An aspartate on a strand of the target, an archaeal protein adenylyltransferase, marked the site addressed by this antibody Fv. Beside it ran a helix bearing both hydrophobic side chains and glutamates. All structures here were modeled, and the effects on binding were estimated from them without experimental testing.

Target sequence: MTTQKEIIRTLRRTLPHLMATYGVKRMGLFGSFAKGTSREDSDVDILVEFKKPVGFEFIELAEYIEELLGRRVDILTSEGIKSIRFKEVASDIERSMIYV

Starting antibody: VH: QVQLQESGPGLVKPSETLSLTCTVSGGFFFSSRIYDGWIRQPPGKGLEWIGSIYAGGATNYNPSLKSRVTISVDTSKNQFSLKMNSMTAADTAVYYCARTERLRDPNRSPRFIIVFEYWGQGTLVTVSS VL: QSALTQPPSVSGAPGQRVAISCTGSSANIGAGNSVHWYQQLPRTAPKLLIYGNSNRPSGVPDRFSGSQSGTSASLVITGLQPEDEADYFCQSTGSNRYSAVFGTGTKVTVL

Here is the predicted structure of the unmutated complex.
């Protein structure tokens, strides 16, 4: 069973590659795995900041991380968080964040 | 409970630009899993994919239409739009917007799939002088 | 970009089995790209019927099934019902994984 600690360790180990290949600047874990409320079927929710605007690399990054973790992954950007219409939801995401 | 609604003019003169908007209610707003598209259907004929916009803002268009088409998103309004230049009678069709939010191929390694999960009701656009 | 090829029409009596083919190429279905199917009832928007070759969304009866082999896919309707009279479209990705291509469409007539 995938744990928060295993996810964080894997992402930290992989971050140099993600920075080099996908232009990742910073990465964080949020959602059920960050809060410790995950279930066996929970998706892994990840924030990514990119060094510069990306195209299809955003989707390719998500697929790469899904392969790496063996779980479904949902990636948001800082712009994605800002577009969340309910500010309390956005604030909750930011409060739960565990940076890699 | 995701609902999509097309809006825009039902009549366009030849050579003018079509502008349609799709408003999305319910569902997720922005993540790597979400993508939106436009599909059209001439009366009595089949479906033709026009193009899609993906998370991160990347677009991809039907090669036969690419020179005339622009798809954009306004996340603050939960809307995405189609502009199609140089309309002709051949462009008369029902125009559908569509969105996918959750579907993945369950029989493969994590892999993005292009499928249209939710559809608007469609809006007829007639090109006539 | 070429449409996926489907027969223009198929027909069957109530209770019978009908099959609809969807033929692509080595660049799409033959490259392992998934095939999806849509049902379009008269004067309505298309509705997703099958995705990822064989998966049924919630609410789709199990008399609808899909499969893929080689460069082709198939939609099978068993126990044909009058309400199944509709147009059916397949769809896959093209050689670009971020593009879509629809089939030519098949009208199913219930006799």

Numbering is sequential along each chain, and residues without a heavy-chain or light-chain label belong to the target. At the start, that aspartate, Asp74, formed a hydrogen bond with heavy-chain Ser31 and a salt bridge with heavy-chain Arg33, while heavy-chain Ser32 paired with the backbone of Ile75. On the helix, heavy-chain Tyr54 and light-chain Tyr98 covered Phe56 and Ile59. Each mutant was built from, and compared with, the best design so far, the incumbent.

Heavy-chain S31T, Y35A and F112K increased predicted affinity and were carried forward. The threonine rested against Asp74 without the serine's hydrogen bond, and heavy-chain position 35 made no lasting contact either way. The lysine traded the phenylalanine's contacts with Ile59 and Glu63 for a salt bridge to Glu66, plausibly suiting the acidic helix. Heavy-chain Arg104 also reached Arg72, and heavy-chain Ser109 hydrogen-bonded to Glu63.

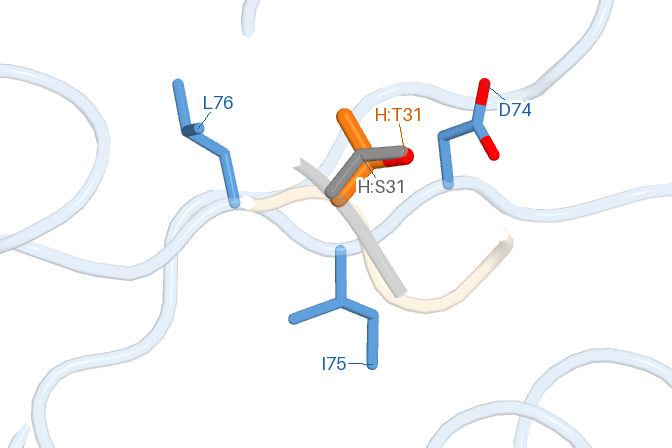
Heavy-chain S31T is shown with the old side chain in gray, the new in orange, and target Asp74, Ile75 and Leu76 in blue. Each close-up shows one of several predicted models, with close polar atoms joined by dashes; some don't hold up in repeat predictions, and the text doesn't count them.

With heavy-chain S109E and K112R and light-chain R97L, predicted affinity was far lower. No reliable complex emerged. The leucine removed a salt bridge to Glu63, and the glutamate put negative charge where serine had bonded to that same residue, so a charge mismatch was a likely cause.

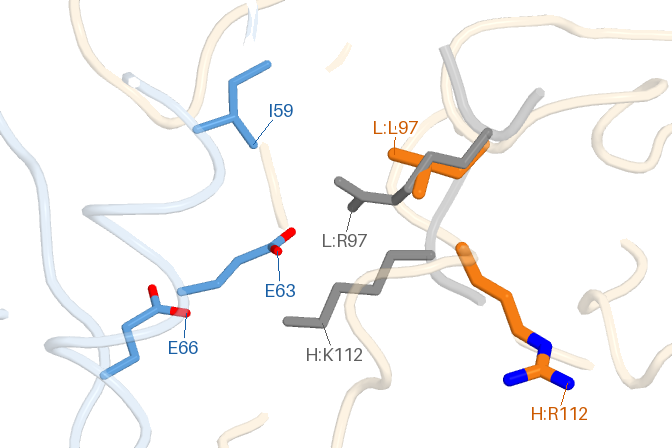
Heavy-chain K112R and light-chain R97L are shown with target Ile59, Glu63 and Glu66.

Heavy-chain F28G and R33K with light-chain Y98H were predicted to impair binding severely. The antibody could not be placed with confidence. Glycine had no side chain to lay against Ile84, lysine may have bridged Asp43 and Asp74 less well than arginine's broad guanidinium, and histidine offered Phe56 and Ile59 a smaller, more polar ring.

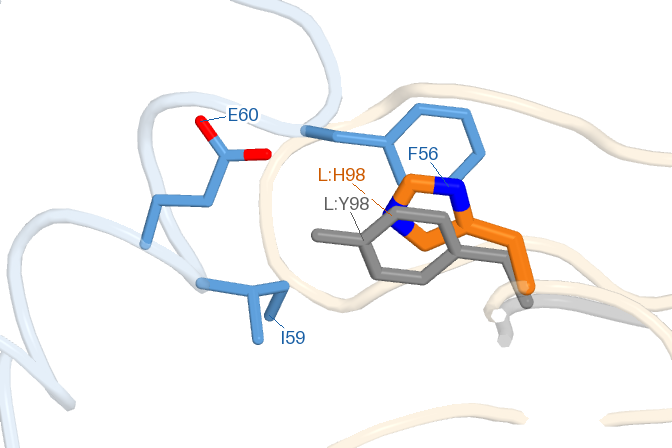
Light-chain Y98H, overlaid on the earlier pose, is shown with target Phe56, Ile59 and Glu60.

Combining heavy-chain S32L and R104H with light-chain Y98W decreased predicted affinity sharply. Leucine added contact with Ala62 and Asp74 but lost the hydrogen bonds to Ile75. Histidine gave up the arginine's bonds to Glu66 and the Val73 backbone, and tryptophan kept the hydrophobic contacts without bonding to Glu60. Extra bulk apparently could not replace polar pairing.

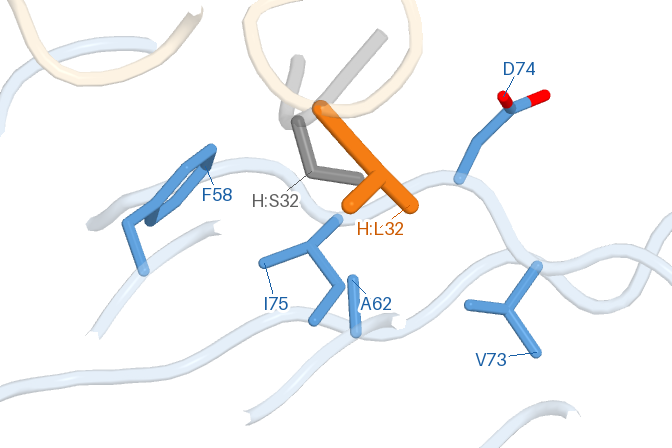
Heavy-chain S32L is shown with target Phe58, Ala62, Val73, Asp74 and Ile75.

A mutant bearing heavy-chain F30N and R104K and light-chain Y98F had much lower predicted affinity. Asparagine let go of Gly80 and Ser83. Lysine lost the bonds to Glu66 and Val73 while staying near the like charge of Arg72. The new phenylalanine still covered Phe56 and Ile59 but had no hydroxyl for Glu60, showing how conservative substitutions can erase specific bonds.

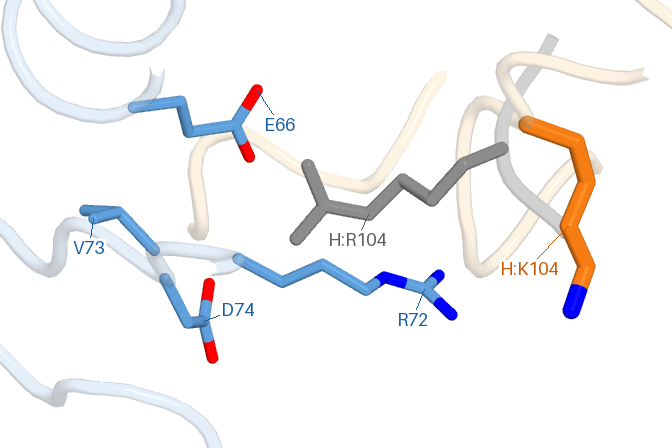
Heavy-chain R104K is shown with target Glu66, Arg72, Val73 and Asp74.

When heavy-chain T31R and Y54H accompanied light-chain Y98R, predicted affinity decreased greatly. The binding mode was uncertain, but both tyrosines over Phe56 and Ile59 had become more polar residues, probably poor partners for that hydrophobic patch.

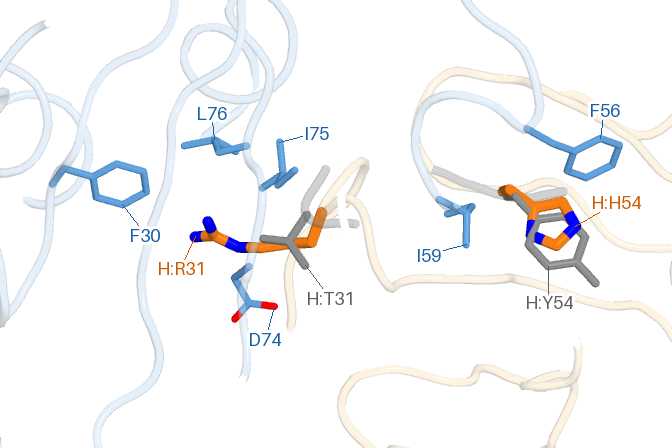
Heavy-chain T31R and Y54H, overlaid on the earlier pose, are shown with target Phe30, Phe56, Ile59, Asp74, Ile75 and Leu76.

Heavy-chain F30L, Y54M and S109R left predicted affinity far lower. The new contacts could not be assigned. Aromatic rings had been removed from Gly80 and Ser83 and from Phe56 and Ile59, hinting that shape mattered beyond hydrophobicity, although replacing the serine beside Glu63 could also have contributed.

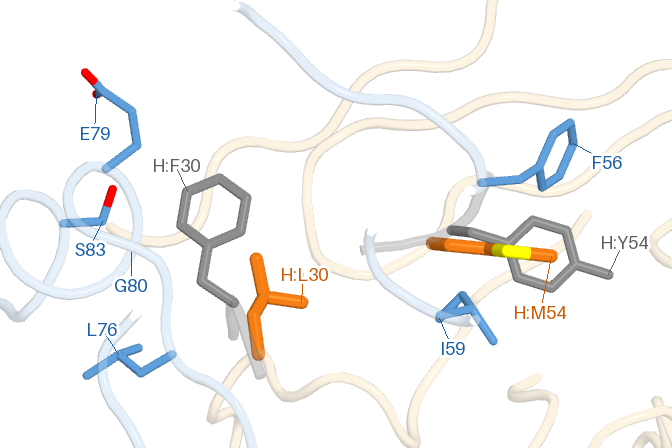
Heavy-chain F30L and Y54M are shown with target Phe56, Ile59, Leu76, Glu79, Gly80 and Ser83.

Together, heavy-chain F30I and A55M and light-chain Y98T were predicted to impair binding greatly. The model settled on no dependable arrangement. Threonine was probably too short to span Phe56, Ile59 and Glu60, methionine may have crowded Phe58, and isoleucine removed the ring beside Gly80.

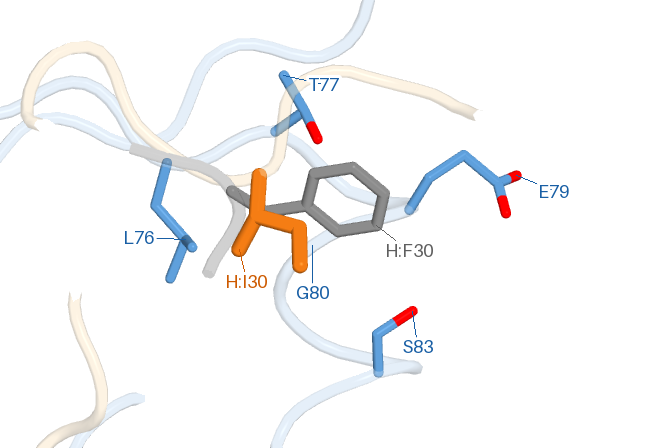
Heavy-chain F30I is shown with target Leu76, Thr77, Glu79, Gly80 and Ser83.

With heavy-chain A55G, N60S and I113V, predicted affinity was higher, and this mutant became the incumbent. Alanine had leaned on Phe58, whereas glycine only grazed Phe58 and Ile59. Serine brushed Phe56 as asparagine had, valine made no persistent contact, and heavy-chain Ser109 lost its bond to Glu63. These contacts did not explain the gain.

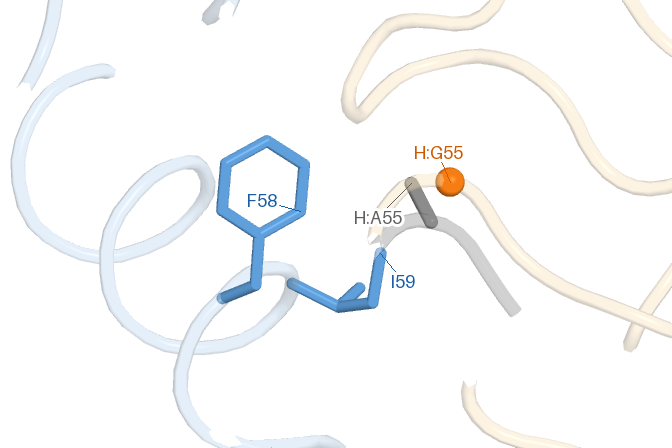
Heavy-chain A55G is shown with target Phe58 and Ile59.

Heavy-chain D36W, S60N and T100L decreased predicted affinity steeply. Asparagine lay closer against Phe56, but the antibody shifted. Heavy-chain Arg102 gained a salt bridge to Glu63, while heavy-chain Thr31, Thr75 and Arg104 lost their respective interactions with Leu76, Ser83 and Glu66. Neither tryptophan nor leucine engaged the target, so their bulk may have acted by moving the loops.

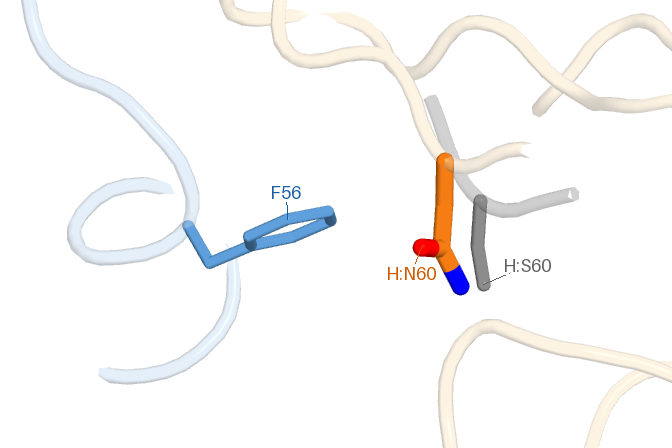
Heavy-chain S60N is shown with target Phe56.

Heavy-chain D36L and T100I with light-chain T93S were predicted to improve binding, and all were kept. None of these positions held a stable target contact before or after. Heavy-chain Arg102, however, settled against Ile59 and Glu63 and formed a salt bridge with the latter, while heavy-chain Arg104 lost its bridge to Glu66. The benefit was presumably indirect, through loop positioning.

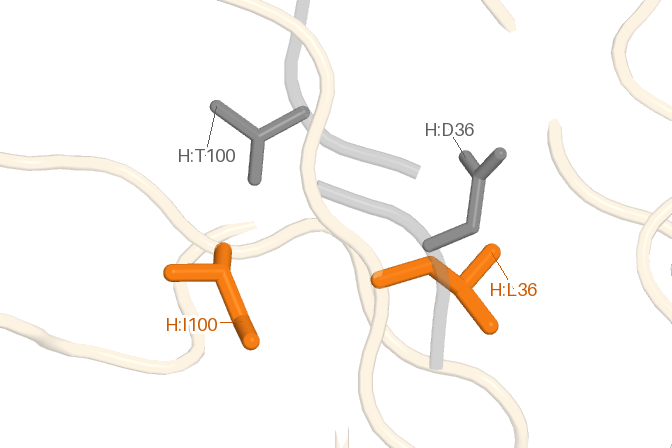
Heavy-chain D36L and T100I are shown, with no target residue near enough to draw.

After heavy-chain F29Y, T31V and R111Q, predicted affinity was much lower. Phenylalanine had nestled among Ile84, Val89 and Ile93, and tyrosine left this cluster, perhaps because its hydroxyl was costly to bury. Valine could not make the hydrogen bond to Asp74 that threonine had by now formed. Glutamine, like the arginine, only skimmed Glu60 and Glu63.

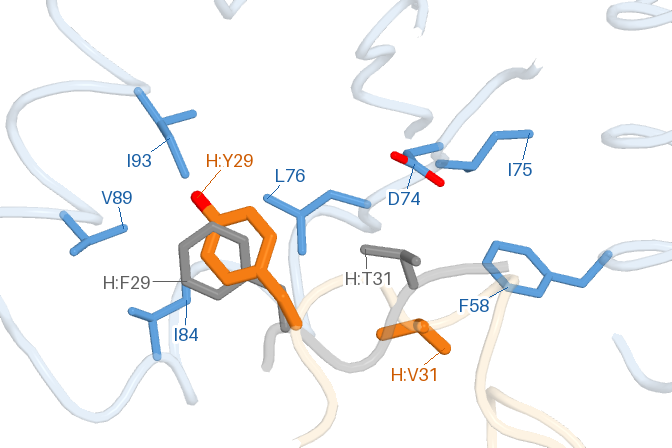
Heavy-chain F29Y and T31V are shown with target Phe58, Asp74, Ile75, Leu76, Ile84, Val89 and Ile93.

Heavy-chain S109P and K112Y with light-chain N96S left predicted affinity about the same, so the incumbent stayed. Tyrosine replaced the lysine's salt bridge to Glu66 with hydrogen bonds to Glu66 and Glu67, suggesting that a neutral donor could serve here. The other substitutions made no lasting contact.

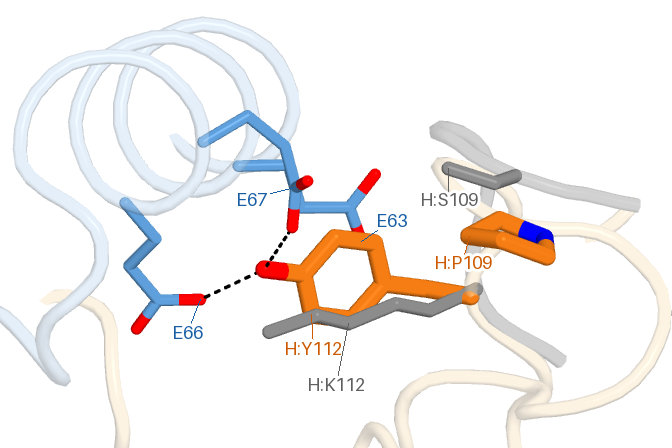
Heavy-chain K112Y and S109P are shown with target Glu63, Glu66 and Glu67.

For heavy-chain R33Y and G56F with light-chain Y98N, predicted affinity decreased sharply. No trustworthy placement was found. Tyrosine lacked the charge that had paired with Asp43 and Asp74, asparagine lacked a ring for Phe56 and Ile59, and phenylalanine may not have fitted beside Phe58.

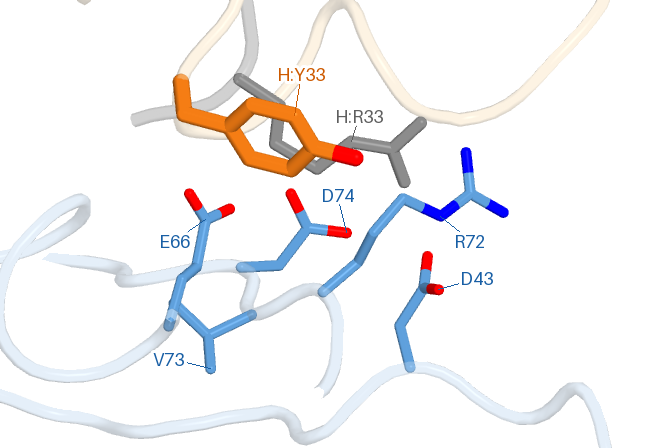
Heavy-chain R33Y, overlaid on the earlier pose, is shown with target Asp43, Glu66, Arg72, Val73 and Asp74.

Heavy-chain S32D, A58Y and R102K were predicted to impair binding severely. The complex was poorly defined. Aspartate may have buried a charge against Phe58 and Ile75, tyrosine may have overfilled the alanine's space by Gly55 and Phe56, and lysine may have failed to span Glu63 and Glu66.

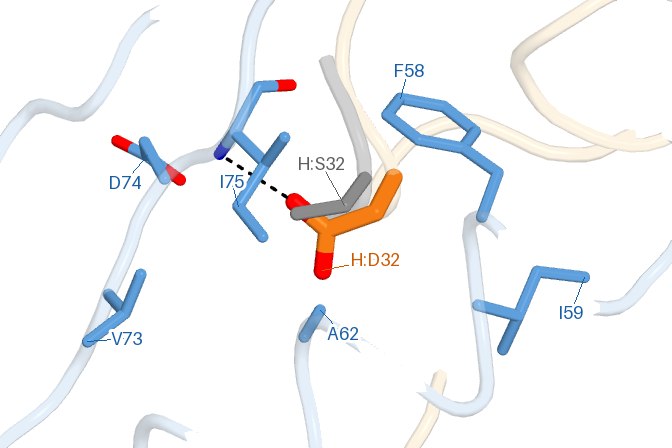
Heavy-chain S32D is shown with target Phe58, Ile59, Ala62, Val73, Asp74 and Ile75.

The mutant with heavy-chain R33V and G55E and light-chain R97E had far lower predicted affinity. Valine lost the salt bridges to Asp43 and Asp74, and the light-chain charge reversal lost those to Glu60 and Glu63. Although heavy-chain Glu55 met Phe58 and Thr77, the antibody moved, parting heavy-chain Phe29 from Ile84 and breaking the backbone pairing with Ile75. The arginines had probably helped hold its orientation.

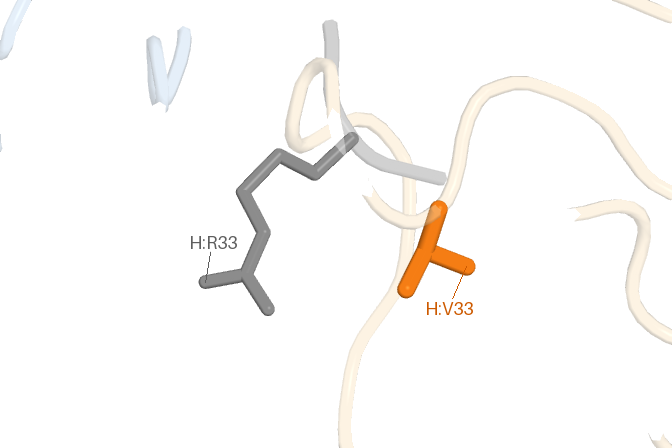
Heavy-chain R33V is shown with the old binder overlaid on the new pose and no target residue near enough to draw.

Heavy-chain S32F, R33Y and Y54H decreased predicted affinity greatly. In a shifted complex, phenylalanine lay on Leu76 and Gly80, while the new tyrosine took over Phe58 and the Ile75 backbone without the arginine's salt bridges. Histidine exchanged Ile59 for Phe58. Heavy-chain Phe29, Thr31 and Arg104 lost their respective interactions with Ile84, Asp74 and Glu67, suggesting that the larger rings had forced the loop out of register.

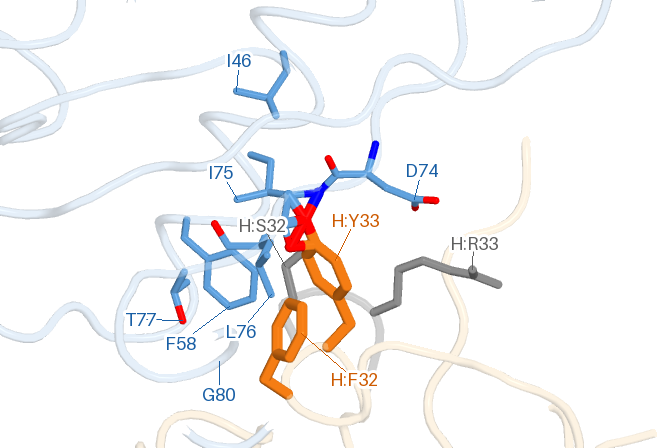
Heavy-chain R33Y and S32F, with the old binder overlaid on the new pose, are shown with target Ile46, Phe58, Asp74, Ile75, Leu76, Thr77 and Gly80.

The best design carried heavy-chain S31T, Y35A, D36L, A55G, N60S, T100I, F112K and I113V, plus light-chain T93S. Its predicted affinity was far higher than the starting antibody's, and its interface was modeled with confidence.

Final antibody: VH: QVQLQESGPGLVKPSETLSLTCTVSGGFFFTSRIALGWIRQPPGKGLEWIGSIYGGGATSYNPSLKSRVTISVDTSKNQFSLKMNSMTAADTAVYYCARIERLRDPNRSPRKVIVFEYWGQGTLVTVSS VL: QSALTQPPSVSGAPGQRVAISCTGSSANIGAGNSVHWYQQLPRTAPKLLIYGNSNRPSGVPDRFSGSQSGTSASLVITGLQPEDEADYFCQSSGSNRYSAVFGTGTKVTVL

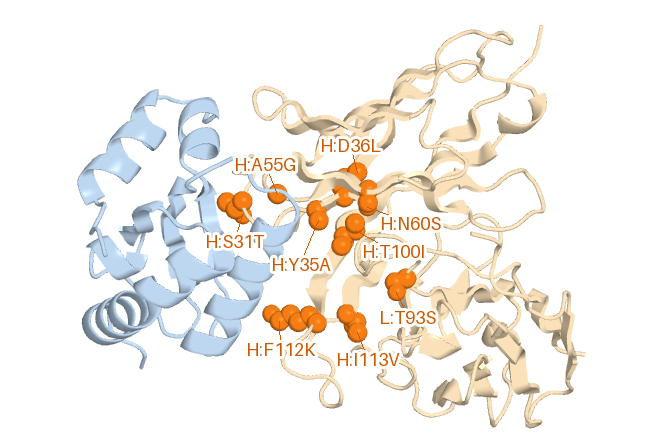
The whole final complex is shown with the target in pale blue, the binder in pale orange, and side chains that differ from the start as orange spheres.

Because substitutions always came in groups, each position's preference remained an inference. Around the target's strand, the predictions favored heavy-chain Phe29 in the Ile84 cluster, a small hydroxyl-bearing residue at heavy-chain 31 for Asp74, compact heavy-chain Ser32 against the Ile75 backbone, and heavy-chain Arg33 bridging Asp43 and Asp74. Over Phe56 and Ile59 they favored heavy-chain Tyr54 and light-chain Tyr98, the latter also bonding to Glu60, with small residues at heavy-chain 55, 56 and 58. The helix glutamates were best matched by heavy-chain Arg102 and Arg104, light-chain Arg97, and lysine or tyrosine at heavy-chain 112. The predictions disfavored acidic residues facing those glutamates, bulk at heavy-chain 32, and even conservative replacement of the central aromatic rings and bridging arginines.